Designing a minibinder for a Halovivax thioredoxin

The target is a thiol-disulfide isomerase-like thioredoxin from Halovivax: MKRREAIAGAASLGVLGAGGALAVGGFPTFGSSGGSDQPQLDDPVTVPTVDLSWSDGEPITVPIDDTVTVLEFWATTCTVCPDAVPKVTAAADRTGEDVAFVAITAEDVGPDDFSPEYIEDTWREFGGGEWPIGYGTFEVQVKLTSAATPATAIIDADGVTQWTHTGIVSSETILEEIEAAGGTVR

The starting design is a 64-residue minibinder: QKTVYLRPRNDPDEKRYTFFFESPDGEYIRVKVYVKTREEAEKYADEYRKENNLGEVLMSYEVR

Predicted structure:
């Protein structure tokens, strides 16, 4: 057992066993800043990606291992997204290789749904970056943002969601939250 | 996740509407219907939702 065991086994456990600050009713919420208060994925999720002029359409697992993953949730029908997406793109231009950006739509892509070309053209029109675009997997959007668009999630290299936001967010705020999640900002 | 088609296309002027629901089992269901207007689509989707005890619409979109 670790050497903190001598401490944890006797002195520290007195607090845990008695539930000192932890068992007292009305424990202050500001003292529980440990761990994430953000929504979390239960497990990494593998999503199909659109075959784009900059992306080969291979499935991708989000969050990306050992990488700060920034997910931008959007839809072709999202009227606010043209105001939001360019700000995320601008932030992406100022991050290091330890940060990856993935756009996520719940919309379906295929012969009877949106075409890859329509998705690509609309994403470009909204000012989107040349990122993979995941599609057709609603679970990620619901679990992280309650299905909102536009929305942003930042997941650290350990797979822990550190920040989520529904609506438009400034490039400056995105960069601050990426850095707080351990990502390189230039 | 699961897709249900309520009504095939009967007219070239019809659009496809997709509605997303959560089932009581926690599964996500896409409900697709071909109709001319959003109002018609909402009616079909809401009838299906109620008959199948699904949650409220989580998202929807239209494809022409």
């Amino acid at each position: 057992m670790k050497r903190r065991e001598a401490i944890a086994g006797a002195a520290s456990l007195g607090v845990l066993g008695a539930g000192g600050a932890l068992a007292v009713g009305g424990f202050p919420t500001f003292g529980s800043s440990g761990g994430s208060d953000q929504p979390q994925l239960d497990d990494p999720v593998t999503v199909p990606t659109v075959d784009l002029s900059w992306s080969d359409g291979e499935p991708i697992t989000v969050p990306i291992d050992d990488t700060v993953t920034v997910l931008e949730f959007w839809a072709t029908t999202c009227t606010v997204c043209p105001d939001a997406v360019p700000k995320v793109t601008a932030a992406a231009d100022r991050t290091g290789e330890d940060v990856a950006f993935v756009a996520i739509t719940a919309e379906d892509v295929g012969p009877d749904d949106f075409s890859p070309e329509y998705i690509e053209d609309t994403w470009r029109e909204f000012g989107g970056g040349e990122w993979p675009i995941g599609y057709g997997t609603f679970e990620v959007q619901v679990k992280l943002t309650s299905a909102a668009t536009p929305a942003t999630a930042i997941i650290d290299a350990d797979g822990v969601t550190q920040w989520t936001h529904t609506g438009i967010v400034s490039s400056e705020t995105i960069l601050e939250e990426i850095e707080a999640a351990g990502g390189t900002v230039r | 996740q699961k897709t249900v088609y309520l009504r095939p296309r009967n007219d070239p002027d019809e659009k496809r509407y997709t509605f997303f629901f959560e089932s009581p089992d926690g599964e996500y269901i896409r409900v697709k219907v071909y109709v001319k207007t959003r109002e018609e689509a909402e009616k079909y989707a809401d009838e299906y939702r109620k008959e199948n005890n699904l949650g409220e619409v989580l998202m929807s979109y239209e494809v022409r």

The site has an acidic loop carrying the target's Glu107, Asp108, Asp112 and Asp113, flanked by Ala106 and Phe114. Nearby, Gly136 and Thr137 lead into a helix bearing Phe138, Glu139 and Val142. The binder meets this surface mainly with side chains from three strands.

All structures and changes in binding described here are predictions, not measurements. Each design makes one change to the reference, meaning the best design so far.

1. Is leucine in place of Arg16 beneficial, detrimental or neutral? It is predicted to be highly beneficial, and this design becomes the reference. On the binder's second strand, arginine formed a salt bridge with the target's Asp113 and a hydrogen bond to the backbone of Asp112. Leucine simply rests against Asp112. The pose shifts, however: the binder's Arg9 and Tyr34 gain polar contacts with Asp112, and its Arg30 bonds to the target's Ala106 backbone. The gain may come from this new seating.

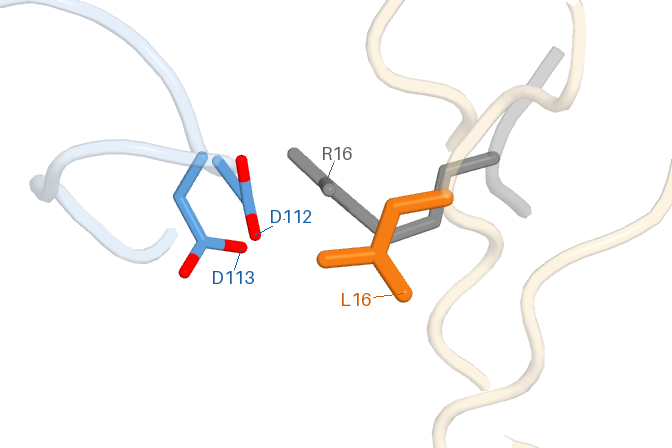
Leucine in place of Arg16 near the target's Asp112 and Asp113, with the old side chain gray, the new one orange and target residues blue. Here and below, any dashes link polar atoms that lie close in one sampled model; the discussion ignores those that don't recur across predictions.

2. Should we expect valine in place of Thr18 to boost binding? Yes, a boost is predicted, and the valine joins Leu16 in the reference. This second-strand threonine only grazed the target's Asp113, and valine makes no lasting contact. The pose moves again, and the binder loses Arg9's salt bridge, Leu16's packing and one hydrogen bond from Tyr61. The contacts do not explain the gain, though valine's preference for strands might help.

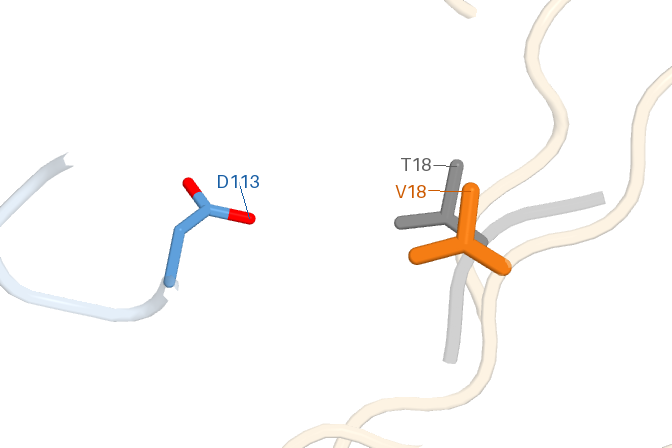
Valine in place of Thr18, with the target's Asp113.

3. What happens to affinity when histidine is introduced in place of Arg30? Predicted affinity falls. From the third strand, arginine bonded to the backbones of the target's Ala106 and Gly136 and paired with Asp108. Histidine only brushes these residues and Phe138. Its rigid ring may fit awkwardly where a flexible chain lay.

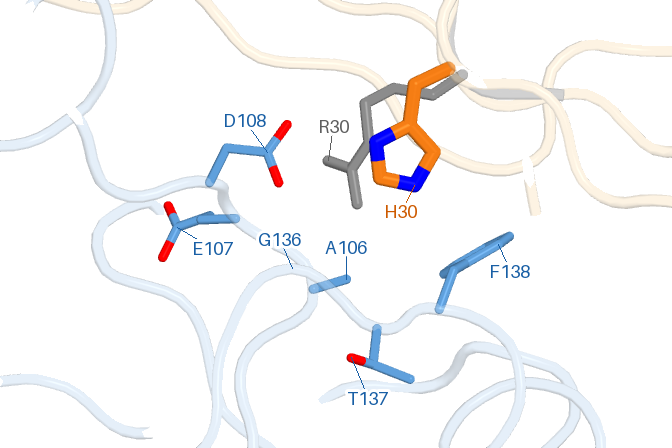
Histidine in place of Arg30, among the target's Ala106, Asp108, Gly136 and Phe138.

4. How does the design with tyrosine in place of Lys32 stack up against the reference? It is far behind in predicted binding. The third-strand lysine formed salt bridges with both Asp108 and Asp113 of the target, whereas tyrosine offers a hydrogen bond to Asp113. The binder's Arg30 also loses its bridge to Asp108. New contacts from its Leu16 and Tyr61 apparently cannot replace a positive charge between two carboxylates.

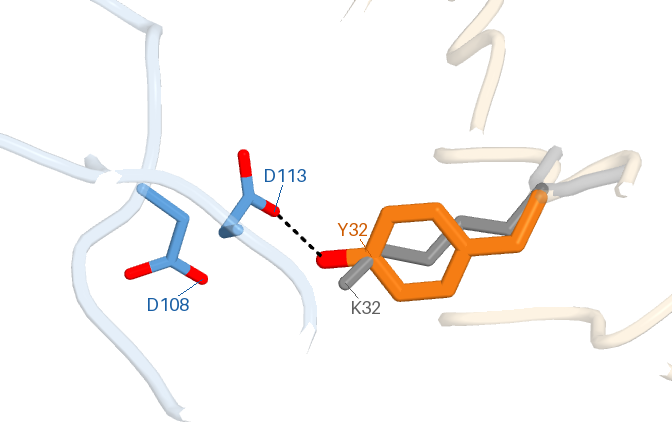
Tyrosine in place of Lys32, with the target's Asp108 and Asp113 and the old binder laid onto the new pose.

5. Does aspartate in place of Lys32 undermine what the reference does well? Yes, modelled binding is much weaker. Both of lysine's salt bridges vanish, and aspartate finds no steady partner. The binder's Arg30 picks up the target's Asp113, but it and the binder's Gln1 lose bonds to the target backbone. A negative charge is probably unwelcome beside this acidic loop.

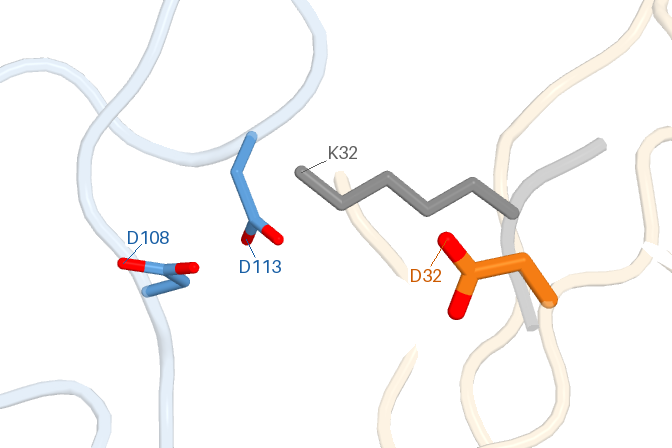
Aspartate in place of Lys32, with the target's Asp108 and Asp113.

6. Would you call arginine in place of Tyr61 beneficial, detrimental or neutral? It is predicted to be severely detrimental. On the fourth strand, tyrosine lay against the target's Glu107 and Phe114 and bonded to the backbone of Asp108. With arginine the complex cannot be modelled reliably, so its contacts are unknown. A positive charge alone seems no substitute for the ring.

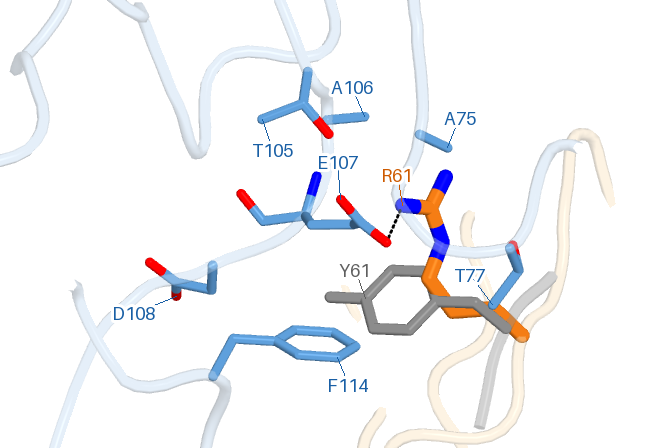
Arginine in place of Tyr61, near the target's Glu107, Asp108 and Phe114.

7. Is asparagine in place of Tyr61 likely to boost binding? No, expect a steep decline. Asparagine still touches the target's Phe114 but gives up Glu107 and the backbone bond to Asp108, while the binder's Tyr34 loses its bond to Asp112. Although it can form hydrogen bonds, asparagine is probably too short to span this spot.

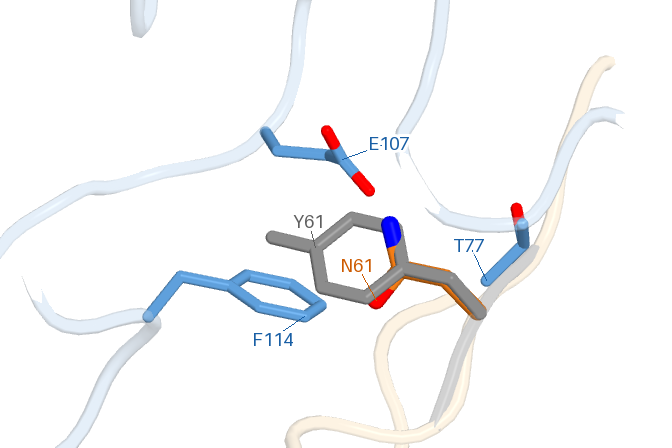
Asparagine in place of Tyr61, with the target's Glu107 and Phe114 and the old binder laid onto the new pose.

8. What does aspartate in place of Leu16 do to affinity? Computed affinity falls sharply. Leucine was only skimming the target's Asp112 and Asp113, but aspartate brings a like charge close to Asp113. The binder's Arg30 and Lys32 find new partners while losing, respectively, both backbone bonds and the bridge to Asp108. Repulsion at a lightly touching position may thus unsettle its neighbors.

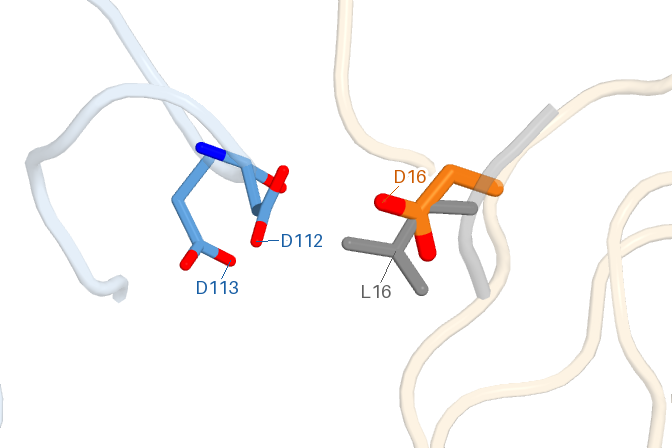
Aspartate in place of Leu16, with the target's Asp112 and Asp113.

9. Where does isoleucine in place of Val63 stand against the reference? Behind it, according to the prediction. Both side chains sit at the end of the fourth strand and press on the target's Asp113 and Phe114, but the binder's Tyr34 now loses its hydrogen bond to Asp112. The extra carbon may crowd a space that valine already fills.

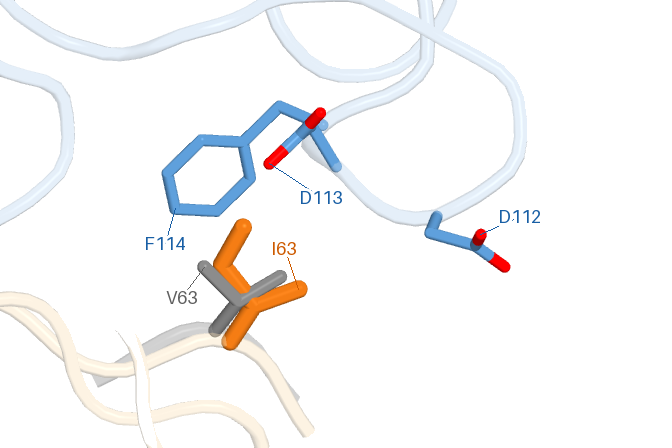
Isoleucine in place of Val63, with the target's Asp112, Asp113 and Phe114 and the old binder laid onto the new pose.

10. Does valine in place of Arg30 undercut the reference? No, predicted binding keeps pace, and the reference retains arginine. Valine has no steady hold on the target, giving up the bonds to Ala106 and Gly136 and the bridge to Asp108, while the binder's Tyr34 gains packing against Asp112. Arginine's contacts therefore look dispensable, which suggests that histidine's trouble was more than their loss.

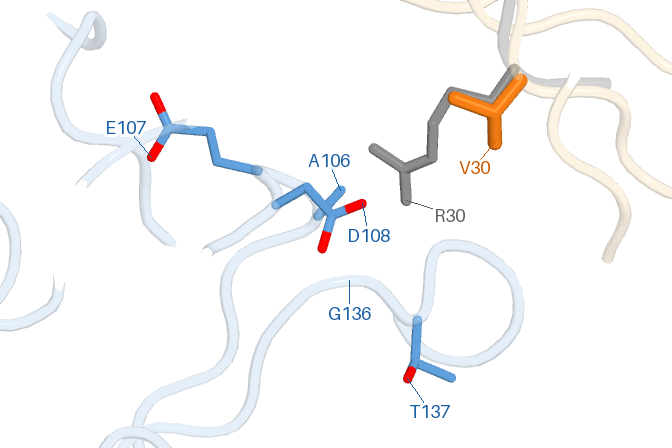
Valine in place of Arg30, near the target's Ala106, Asp108 and Gly136.

11. Is phenylalanine in place of Arg30 helpful, harmful or neutral? Harmful, the prediction says. The ring trades arginine's polar contacts for packing against the target's Gly136 and Phe138. Since valine is tolerated and both rings do worse, this position seems to dislike rigid bulk.

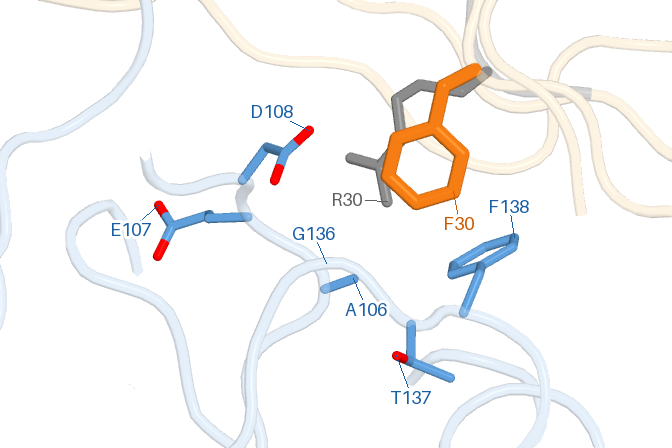
Phenylalanine in place of Arg30, among the target's Ala106, Asp108, Gly136 and Phe138.

12. Can we expect a boost from phenylalanine in place of Val63? No, a large decline in binding is predicted. The ring meets the same target residues as valine, Asp113 and Phe114, and the binder's Tyr34 again loses its bond to Asp112. The penalty grows from isoleucine to phenylalanine, which points to limited room.

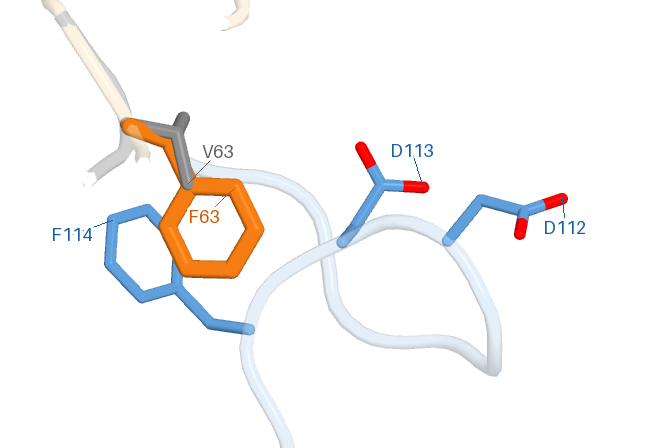
Phenylalanine in place of Val63, with the target's Asp112, Asp113 and Phe114 and the old binder laid onto the new pose.

13. How does affinity respond to lysine in place of Arg9? Modelled affinity holds steady, and the change is not kept. In the reference, this loop arginine has only a glancing contact with the target's Asp112, and lysine has no lasting one. There was probably little to lose.

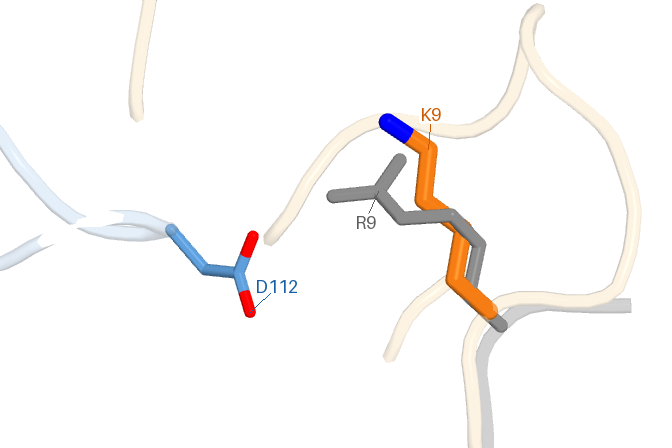
Lysine in place of Arg9, with the target's Asp112.

14. How does leucine in place of Tyr61 compare with the reference? It is predicted to trail far behind. Leucine keeps contact with the target's Glu107 but loses Phe114 and cannot bond to the Asp108 backbone. The binder's Met59 also leaves Ala106, though its Tyr34 gains packing on Asp112. Asparagine and leucine each keep only part of tyrosine's footprint, suggesting that its ring and hydroxyl work together.

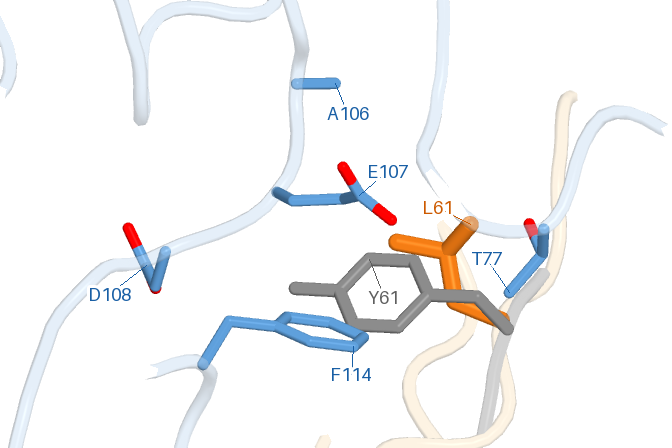
Leucine in place of Tyr61, near the target's Glu107, Asp108 and Phe114.

15. Does leucine in place of Gln1 undermine the reference? No, it keeps pace in computed binding, but is not carried forward. At the binder's N-terminus, glutamine bonded to the backbones of the target's Gly136 and Phe138. Leucine instead lies against Thr137 and Phe138, the pose shifts, and the binder's Arg30 loses both backbone bonds. The new packing may roughly offset the lost hydrogen bonds.

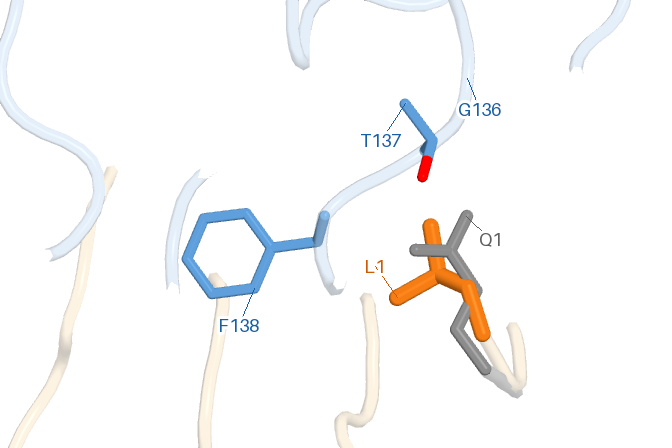
Leucine in place of Gln1, with the target's Gly136, Thr137 and Phe138 and the old binder laid onto the new pose.

16. Is isoleucine in place of Tyr28 beneficial, detrimental or neutral? It is predicted to be beneficial, and this design becomes the reference. From the third strand, isoleucine covers the same target residues as tyrosine: Phe138, Glu139 and Val142. The binder's Leu58 now reaches Ala147 and its Tyr34 packs against Asp112, while its Met59 leaves Ala106. A compact, branched side chain may nestle better against this largely hydrophobic helix face.

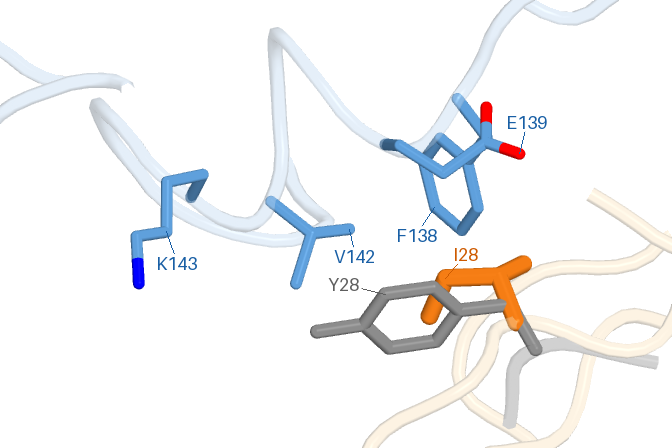
Isoleucine in place of Tyr28, with the target's Phe138, Glu139 and Val142.

17. Should histidine in place of Arg9 boost binding? No, expect no real change, so arginine stays. Its faint touch on the target's Asp112 disappears, and histidine makes no steady contact. As with lysine, the result suggests that this loop position now contributes little.

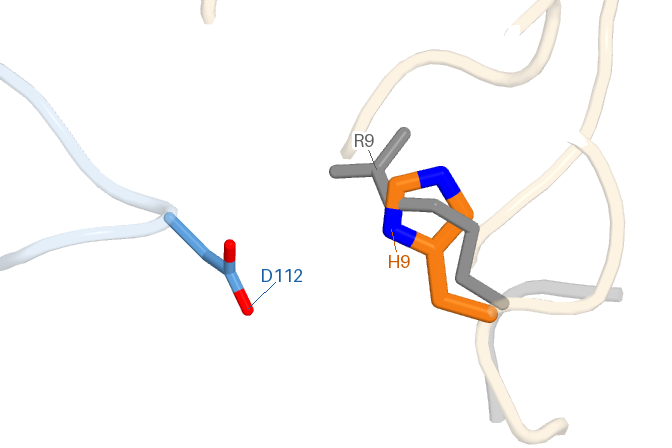
Histidine in place of Arg9, with the target's Asp112.

The best design overall carries leucine in place of Arg16, valine in place of Thr18 and isoleucine in place of Tyr28. It is predicted to bind far better than the start, with a confidently modelled interface.

Its sequence is: QKTVYLRPRNDPDEKLYVFFFESPDGEIIRVKVYVKTREEAEKYADEYRKENNLGEVLMSYEVR

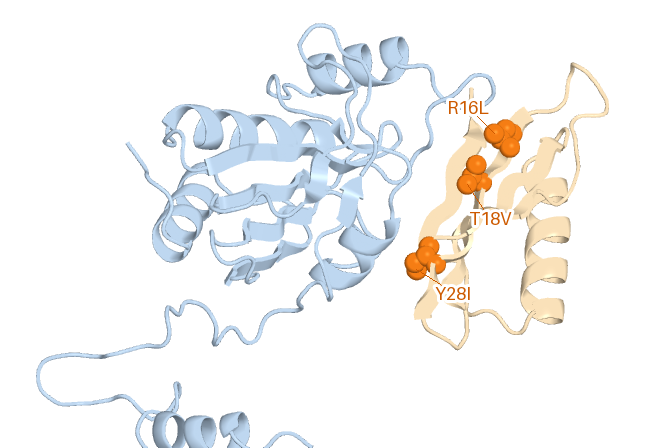
The whole final complex, with the target pale blue, the binder pale orange and the side chains that differ from the start as orange spheres.

What does this target want from a binder? At the acidic loop, the predictions favor Lys32 bridging the target's Asp108 and Asp113, Tyr61 spanning Glu107 and Phe114 while bonding to the Asp108 backbone, and a small Val63 against Asp113 and Phe114. The binder's Tyr34 adds a hydrogen bond to Asp112. At the helix, they favor Ile28 in a hydrophobic cluster around the target's Phe138, alongside the binder's Phe20, Leu58 and Met59, which were never varied.

The predictions also favor leucine at binder position 16 and valine at 18, although neither holds the target directly in the final design. Positions 1 and 9 tolerate the changes tried, and position 30 accepts arginine or valine. They argue against acidic side chains at 16 or 32, losing the positive charge at 32, rings at 30, replacing Tyr61, and anything bulkier than valine at 63.